Substitutions in a minibinder designed against a Variovorax paradoxus DUF7716 domain

Target, the DUF7716 domain-containing protein (possibly one domain of it): MANEILRMQKISLKEAIEEIENFKGWLYLSPPPWSVESEGFFYSTDVDLLPVDEKKIRDEFEAQGWKSTVSKEDIEDIIENTKNQIEDPSIDQLFEAFNFFYENDAYIEW

Starting binder, 88 residues: SQKEYEDYFLEKAKATLLEMLEAKGPENAGREDRIVIFETVLYIYYKEMKKIMSEELAEKVLKAVRMGLYVYLKQVMDAYEAAVAAAQ

The two are predicted to dock like this:
């Protein structure tokens, strides 16, 4: 796990949101407080795992100091929800929507 | 139709989600427990979708079901929190 983290492509949260189509799996970020510049990575296995087994992976990354956040699918849905309410939302608006979703398990109302 | 599949699977997913949350006990379900429950429901019904529709259509239906299921989860948790507050 630690060796695999060292080999992972590190990206900013801004890059994660703006280029979400290029990523898969779960997003992990450096510890909060977060900003659009927060460092993180996506991780996905090559095999289809049950959600309970995926949780074990998230626990392992958290033990290494990387905060598990949301899936790629969640981020896509957050972006879509925001675009349904705001024409051409800014990165700051998408970041606010990301934080709201993380804290509330719900989509922000604009 | 896609809409008919979305409606059917969302109702099935809601029922299963509620059953699993009640079995866990909403007061005992932290964020990670709710994630596991939520994703398990989607995992189950995505497999069922792929038995009766193309993978392309199943992905579209799953997306709609996922978004609707988050709306429902919020409603369930809000109702639980309101009930706890009223009992105090």
């Amino acid at each position: 796990m630690a060796n695999e983290i060292l080999r992972m492509q590190k990206i900013s949260l801004k890059e994660a949101i703006e280029e979400i189509e290029n990523f898969k799996g779960w997003l992990y970020l450096s510890p909060p407080p977060w900003s659009v510049e927060s460092e993180g990575f996506f991780y996905s296995t090559d095999v289809d795992l049950l959600p309970v087994d995926e949780k074990k992976i998230r626990d392992e990354f958290e033990a290494q100091g990387w905060k598990s956040t949301v899936s790629k699918e969640d981020i896509e849905d957050i972006i879509e929800n925001t675009k349904n309410q705001i024409e051409d939302p800014s990165i700051d608006q998408l970041f606010e929507a990301f934080n709201f979703f993380y804290e509330n398990d719900a989509y922000i109302e604009w | 139709s896609q809409k008919e599949y979305e409606d059917y699977f969302l109702e099935k997913a809601k029922a299963t989600l509620l059953e699993m949350l009640e079995a866990k006990g909403p007061e005992n379900a932290g964020r990670e427990d709710r994630i596991v429950i939520f994703e398990t429901v989607l995992y189950i019904y995505y497999k069922e979708m792929k038995k009766i529709m193309s993978e392309e259509l199943a992905e579209k239906v799953l997306k709609a079901v996922r978004m609707g299921l988050y709306v429902y989860l919020k409603q369930v948790m809000d109702a639980y929190e309101a009930a706890v507050a009223a009992a105090q």

The binder presents helices 2 and 3 to the target. Helix 2 meets target W26, L50, P51, V52, K55 and R58 and reaches T69, Y102 and D105. Helix 3 faces the acidic target residues E73, D74, D77 and E80, together with F101, A106 and Y107. All structures and effects described here are model-based predictions, untested by experiment. Each trial alters the binder and is compared with the baseline, the best design up to that point.

With R34K+E39M, the binder is predicted to grip the target far worse. In the baseline, binder R34 forms a salt bridge with target D105, and binder E39 rests on target P51. The variant cannot be placed reliably, so its contacts are unknown and neither substitution can be singled out.

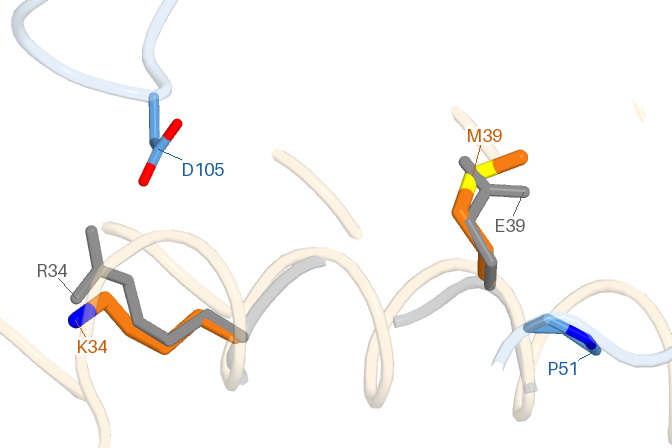
R34K+E39M overlaid on the baseline pose near target P51 and D105, with old side chains gray, new ones orange and target residues blue. The close-ups each come from a single predicted structure, whose polar contacts are dashed; the discussion ignores those that don't recur across predictions.

In the E39V+M67R variant, predicted recognition of the target is much poorer than in the baseline. Binder M67 originally lies against target D77. Arginine might seem suited to that acidic neighbor, but the pair yields no dependable binding mode, leaving the cause unresolved.

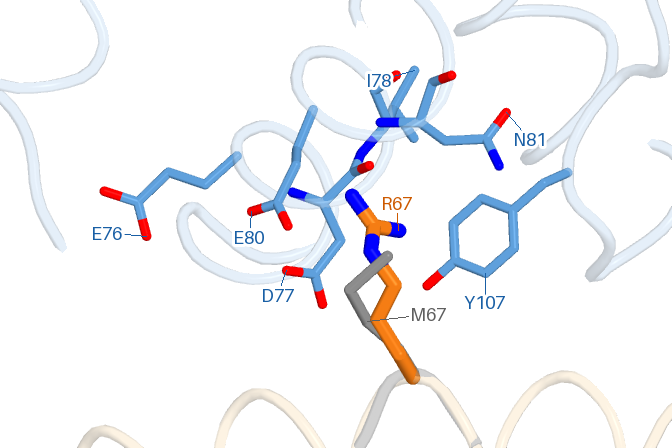
M67R overlaid on the baseline pose near target D77, E80 and Y107.

Carrying E39Q, the binder is expected to bind more strongly. Glutamine keeps the contact with target P51 while removing a negative charge close to target D74, which probably relieves repulsion. Binder R66 also moves its salt bridge from target D74 to D77. This variant becomes the baseline.

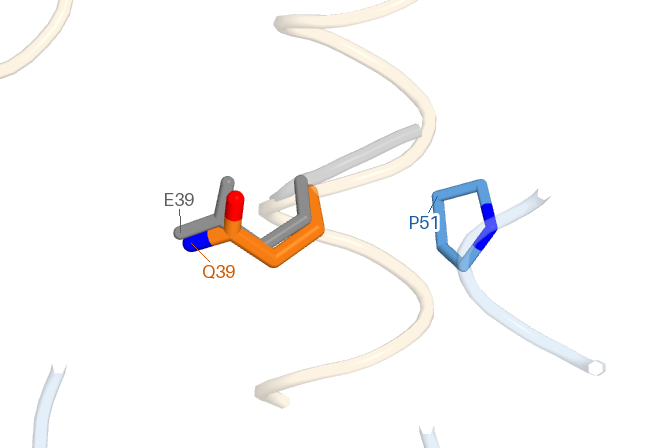
E39Q beside target P51.

With R31G+R34K, the modelled grip is far weaker. Baseline R31 hydrogen-bonds to the backbone of target T69 and lies against target Y102. Glycine has no side chain for either role, but the variant has no reliable pose and R34 changes too, so the loss cannot be apportioned.

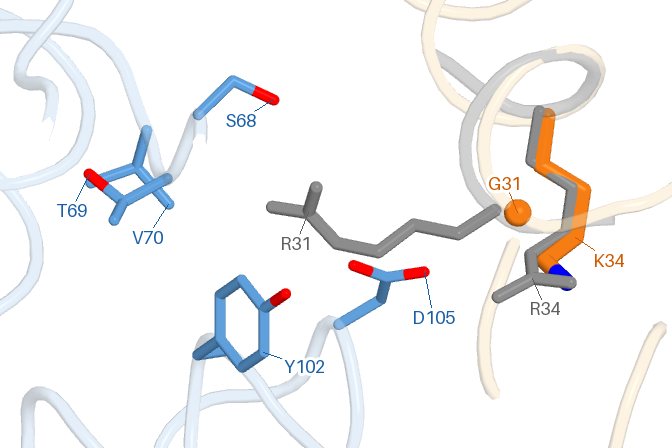
R31G+R34K overlaid on the baseline pose near target T69, Y102 and D105.

In the I52V+Y70R variant, predicted recognition is greatly improved. Binder Y70 donates a hydrogen bond to target D74, whereas R70 forms salt bridges with both D74 and D105 and still lies against target F101 and Y107. Nearby, binder V71 gains contact with target Y107, and binder M67 trades Y107 for E80. Binder position 52 makes no lasting target contact in either form, so arginine's fit to this acidic, aromatic patch is the likelier explanation, although it is not isolated. Both substitutions enter the baseline.

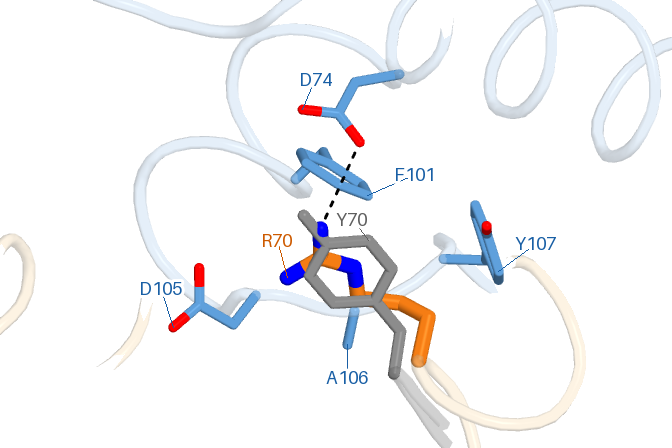
Y70R among target D74, F101, D105 and Y107.

Carrying R34Q, the binder is predicted to be much weaker than the baseline. Neutral glutamine loses the salt bridge to target D105, and binder R70 also lets go of that aspartate. This suggests that R34 helps hold a larger charge network together.

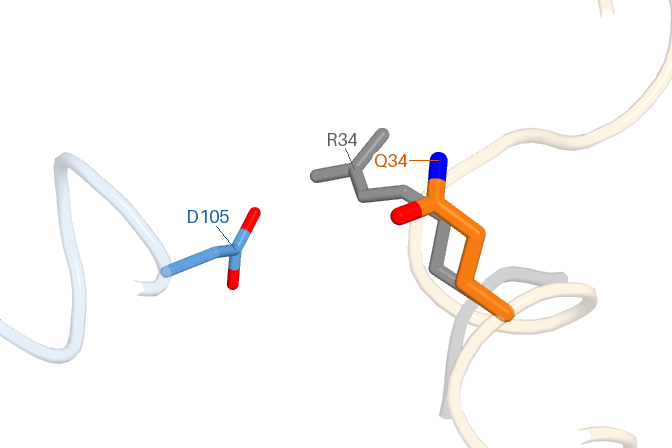
R34Q near target D105.

With R31Q, the binder is computed to grip worse. Glutamine hydrogen-bonds to the backbone of target Y102, but arginine's bond to target T69 and its packing against Y102 disappear, as does the bridge from binder R70 to target D105. The shorter, neutral side chain appears to be an incomplete replacement.

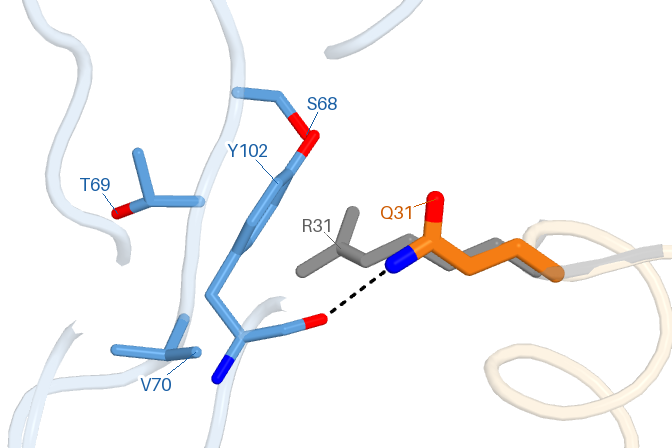
R31Q near target T69 and Y102.

In the V36I variant, predicted recognition roughly equals that of the baseline. Isoleucine touches the same target residues as valine, P51, V52 and K55, so the extra carbon seems to add little. A hydrogen bond from binder E32 to target S68 lapses without evident cost.

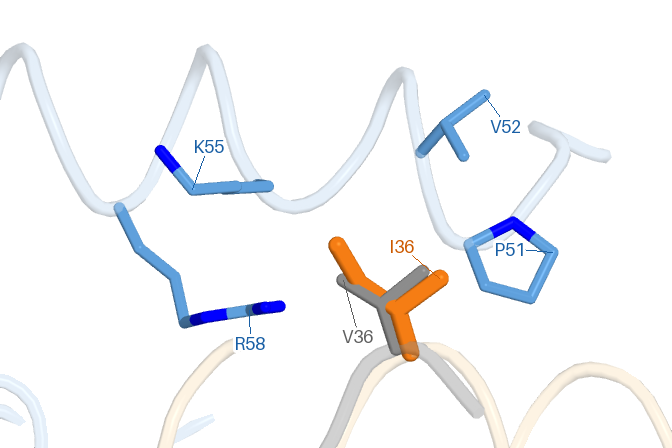
V36I against target P51, V52 and K55.

Carrying Y43N, the binder is expected to bind about as well as the baseline. Tyrosine covers target L50 and P51, while asparagine only grazes P51. That aromatic packing therefore seems dispensable.

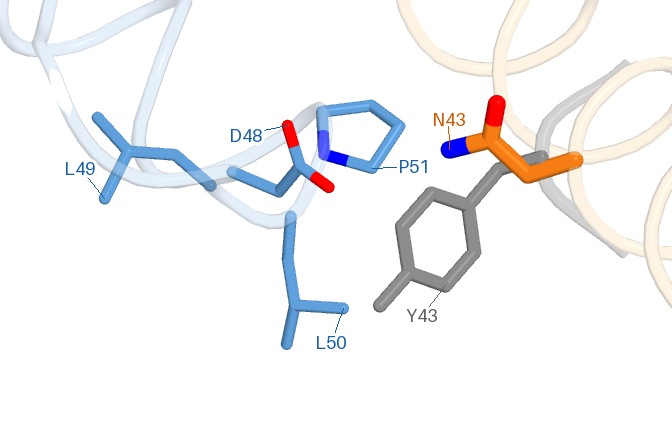
Y43N near target L50 and P51.

With R31F+R70Y, the predicted grip is far worse. The pair removes two arginines, one bonded to the backbone of target T69 and the other bridging target D74 and D105, and no credible pose results. Earlier designs dock with Y70, so that reversion alone seems an insufficient explanation.

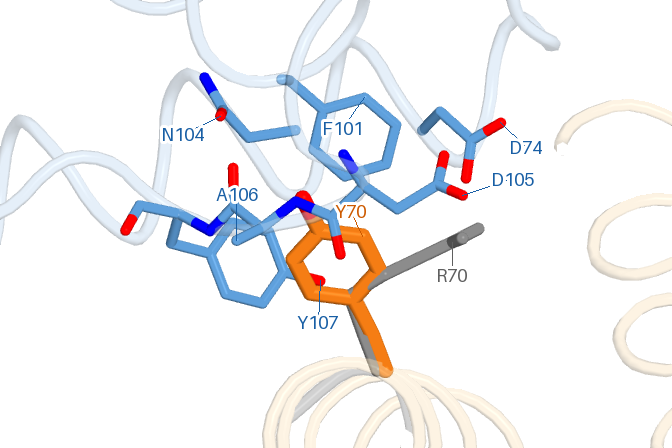
R70Y overlaid on the baseline pose near target D74, F101, D105 and Y107.

In the Y43I+K63R variant, modelled recognition is poorer. Binder I43 keeps target P51 but loses L50, and binder R63 retains lysine's salt bridges to target D77 and E80. Since Y43N gives up more packing without penalty, these contacts do not explain the decline.

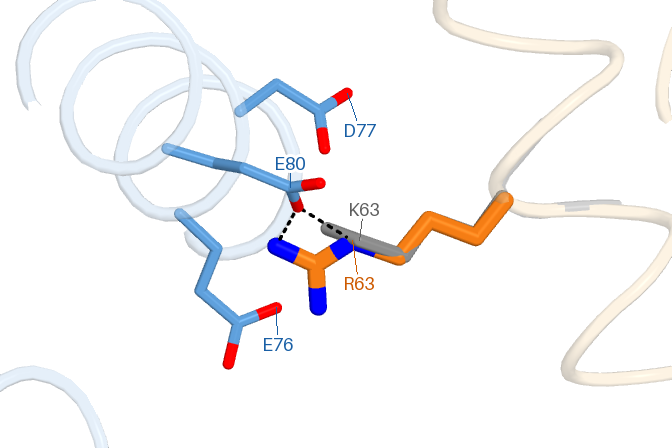
K63R near target D77 and E80.

Carrying R31I, the binder is predicted to be far weaker. Isoleucine loses the contacts with target T69 and Y102 and merely brushes D105. Its branched, nonpolar side chain cannot donate a hydrogen bond, which may explain why it fares worse than glutamine.

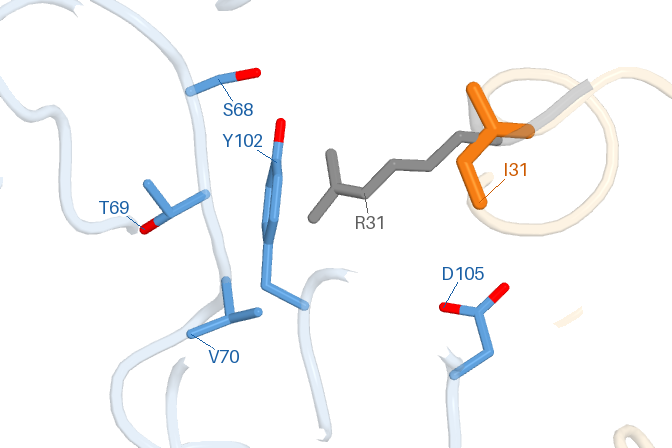
R31I near target T69, Y102 and D105.

With A79E+V84A, the computed grip is about the same. Both positions lie on binder helix 3 and have no persistent target contact before or after, consistent with their indifference to these changes.

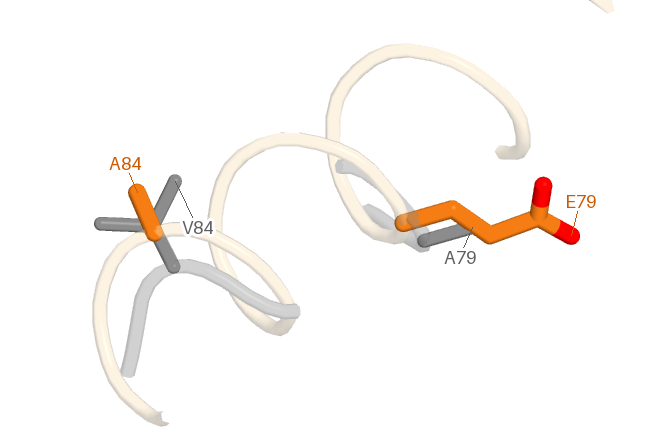
A79E+V84A, with no target residue close enough to be drawn.

In the E32A+I35E variant, predicted recognition falls below the baseline. Alanine removes binder E32's salt bridge to target R58 and hydrogen bond to S68, though also an unfavorable approach to target E62. Binder E35 still touches target W26 but brings negative charge near D74. Binder R31 also shifts from target T69 toward D105. Either substitution could be responsible.

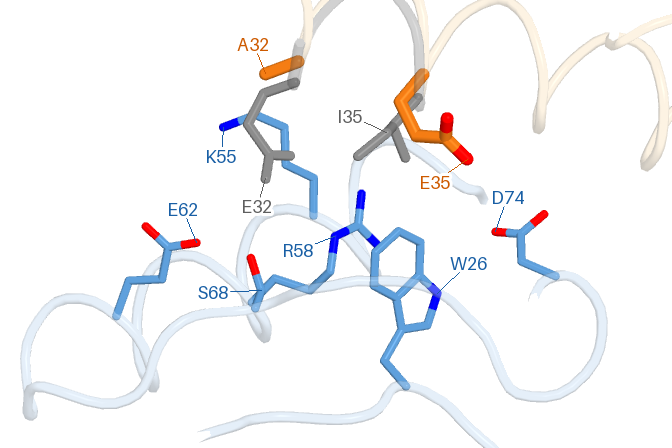
E32A+I35E near target W26, K55, R58 and D74.

Carrying R34I+R66H, the binder is expected to be much weaker. Binder H66 replaces a salt bridge to target D77 with hydrogen bonds to D74 and D77. Binder I34 makes no stable contact, and binder R70 again releases target D105. The resemblance to R34Q suggests that losing R34 could suffice, leaving histidine's effect uncertain.

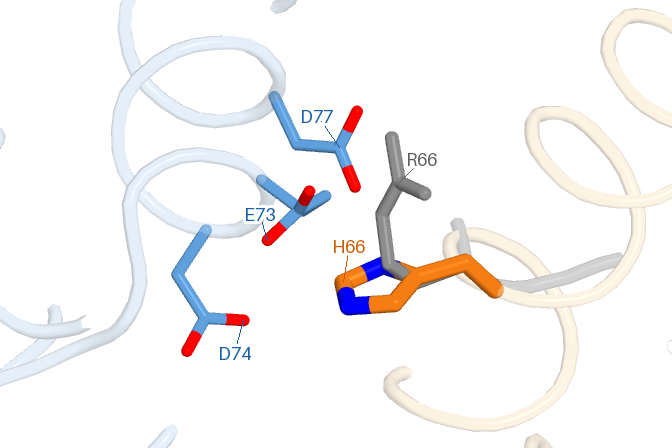
R66H near target E73, D74 and D77.

With R34K+L73E, the binder is predicted to grip worse. Lysine preserves the salt bridge to target D105, but binder residue 73, which as leucine leans on D105, scarcely reaches it as glutamate. Binder R70 loses its bridge there too. An added acid may disturb this network, or lysine may be an imperfect substitute for arginine.

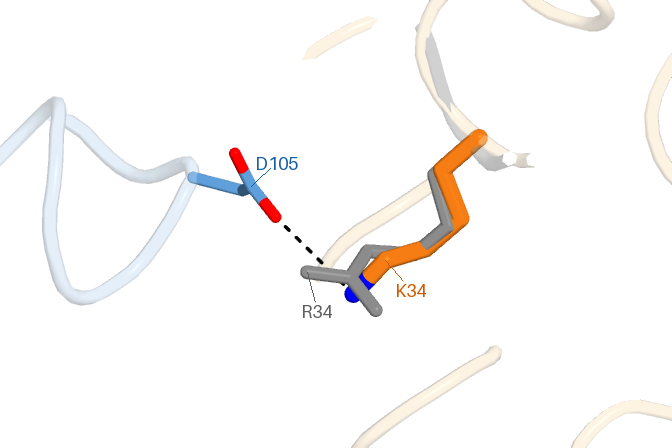
R34K beside target D105.

In the E32W+I35Y variant, modelled recognition is far poorer. Binder W32 lies against target P51, K55 and R58 but forfeits the salt bridge to R58, while binder Y35 keeps target W26 and adds P51 and a hydrogen bond to E54. Binder R31 leaves target T69, and binder V36 and Y43 each lose a contact, suggesting that the two bulky rings displace their neighbors.

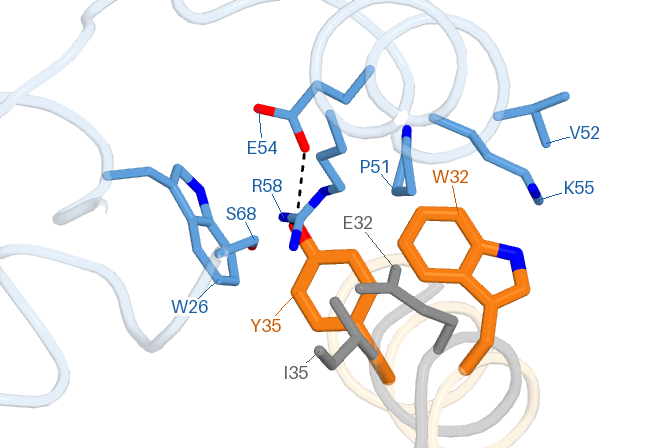
E32W+I35Y near target W26, P51, E54, K55 and R58.

Carrying Q39Y, the binder is predicted to be little different from the baseline. Tyrosine keeps target P51, reaches W26 and hydrogen-bonds to S71 and D74, while binder Y43 loses P51 and binder E32 loses target S68. The added contacts bring no clear gain, and Q39 stays.

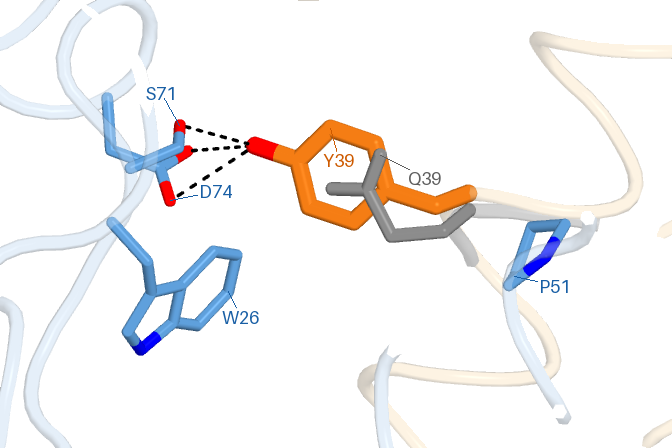
Q39Y among target W26, P51, S71 and D74.

The best design overall carries E39Q+I52V+Y70R. It has a confidently modelled interface and is predicted to bind far better than the starting binder.

Final binder: SQKEYEDYFLEKAKATLLEMLEAKGPENAGREDRIVIFQTVLYIYYKEMKKVMSEELAEKVLKAVRMGLRVYLKQVMDAYEAAVAAAQ

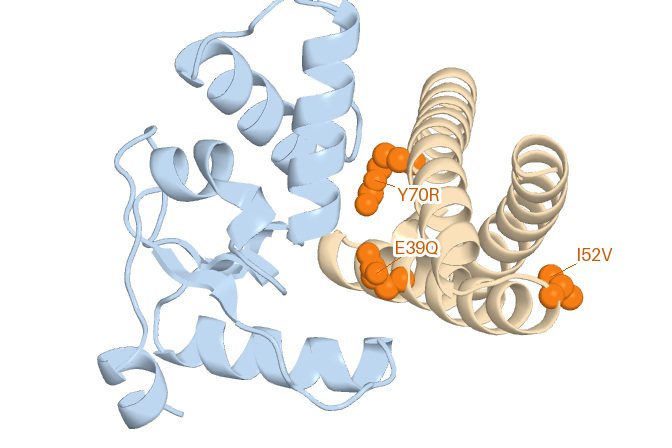
The final complex, with the target pale blue, the binder pale orange and side chains differing from the start as orange spheres.

The predictions favor a binder that meets this target's acidic face with arginines. On the binder, R34 pairs with target D105, R70 spans D74 and D105 beside F101 and Y107, and R31 reaches the T69 backbone and Y102. Every variant that replaces one of these arginines fares worse, with single substitutions supporting positions 31 and 34 directly. Binder K63 and R66 add salt bridges to the target's D77 and E80 patch, although their individual importance is unresolved.

On helix 2, the predictions favor a neutral residue at 39, either glutamine or tyrosine, and accept valine or isoleucine at 36. Keeping binder E32 opposite target R58 and I35 against target W26 is the safer choice, on evidence from paired substitutions only. Binder position 43 tolerates asparagine, and 79 and 84 accept the changes tried. The features to avoid are negative charge near target D74 and possibly D105, two bulky aromatics at binder 32 and 35, and extra contacts obtained at the expense of the arginine network.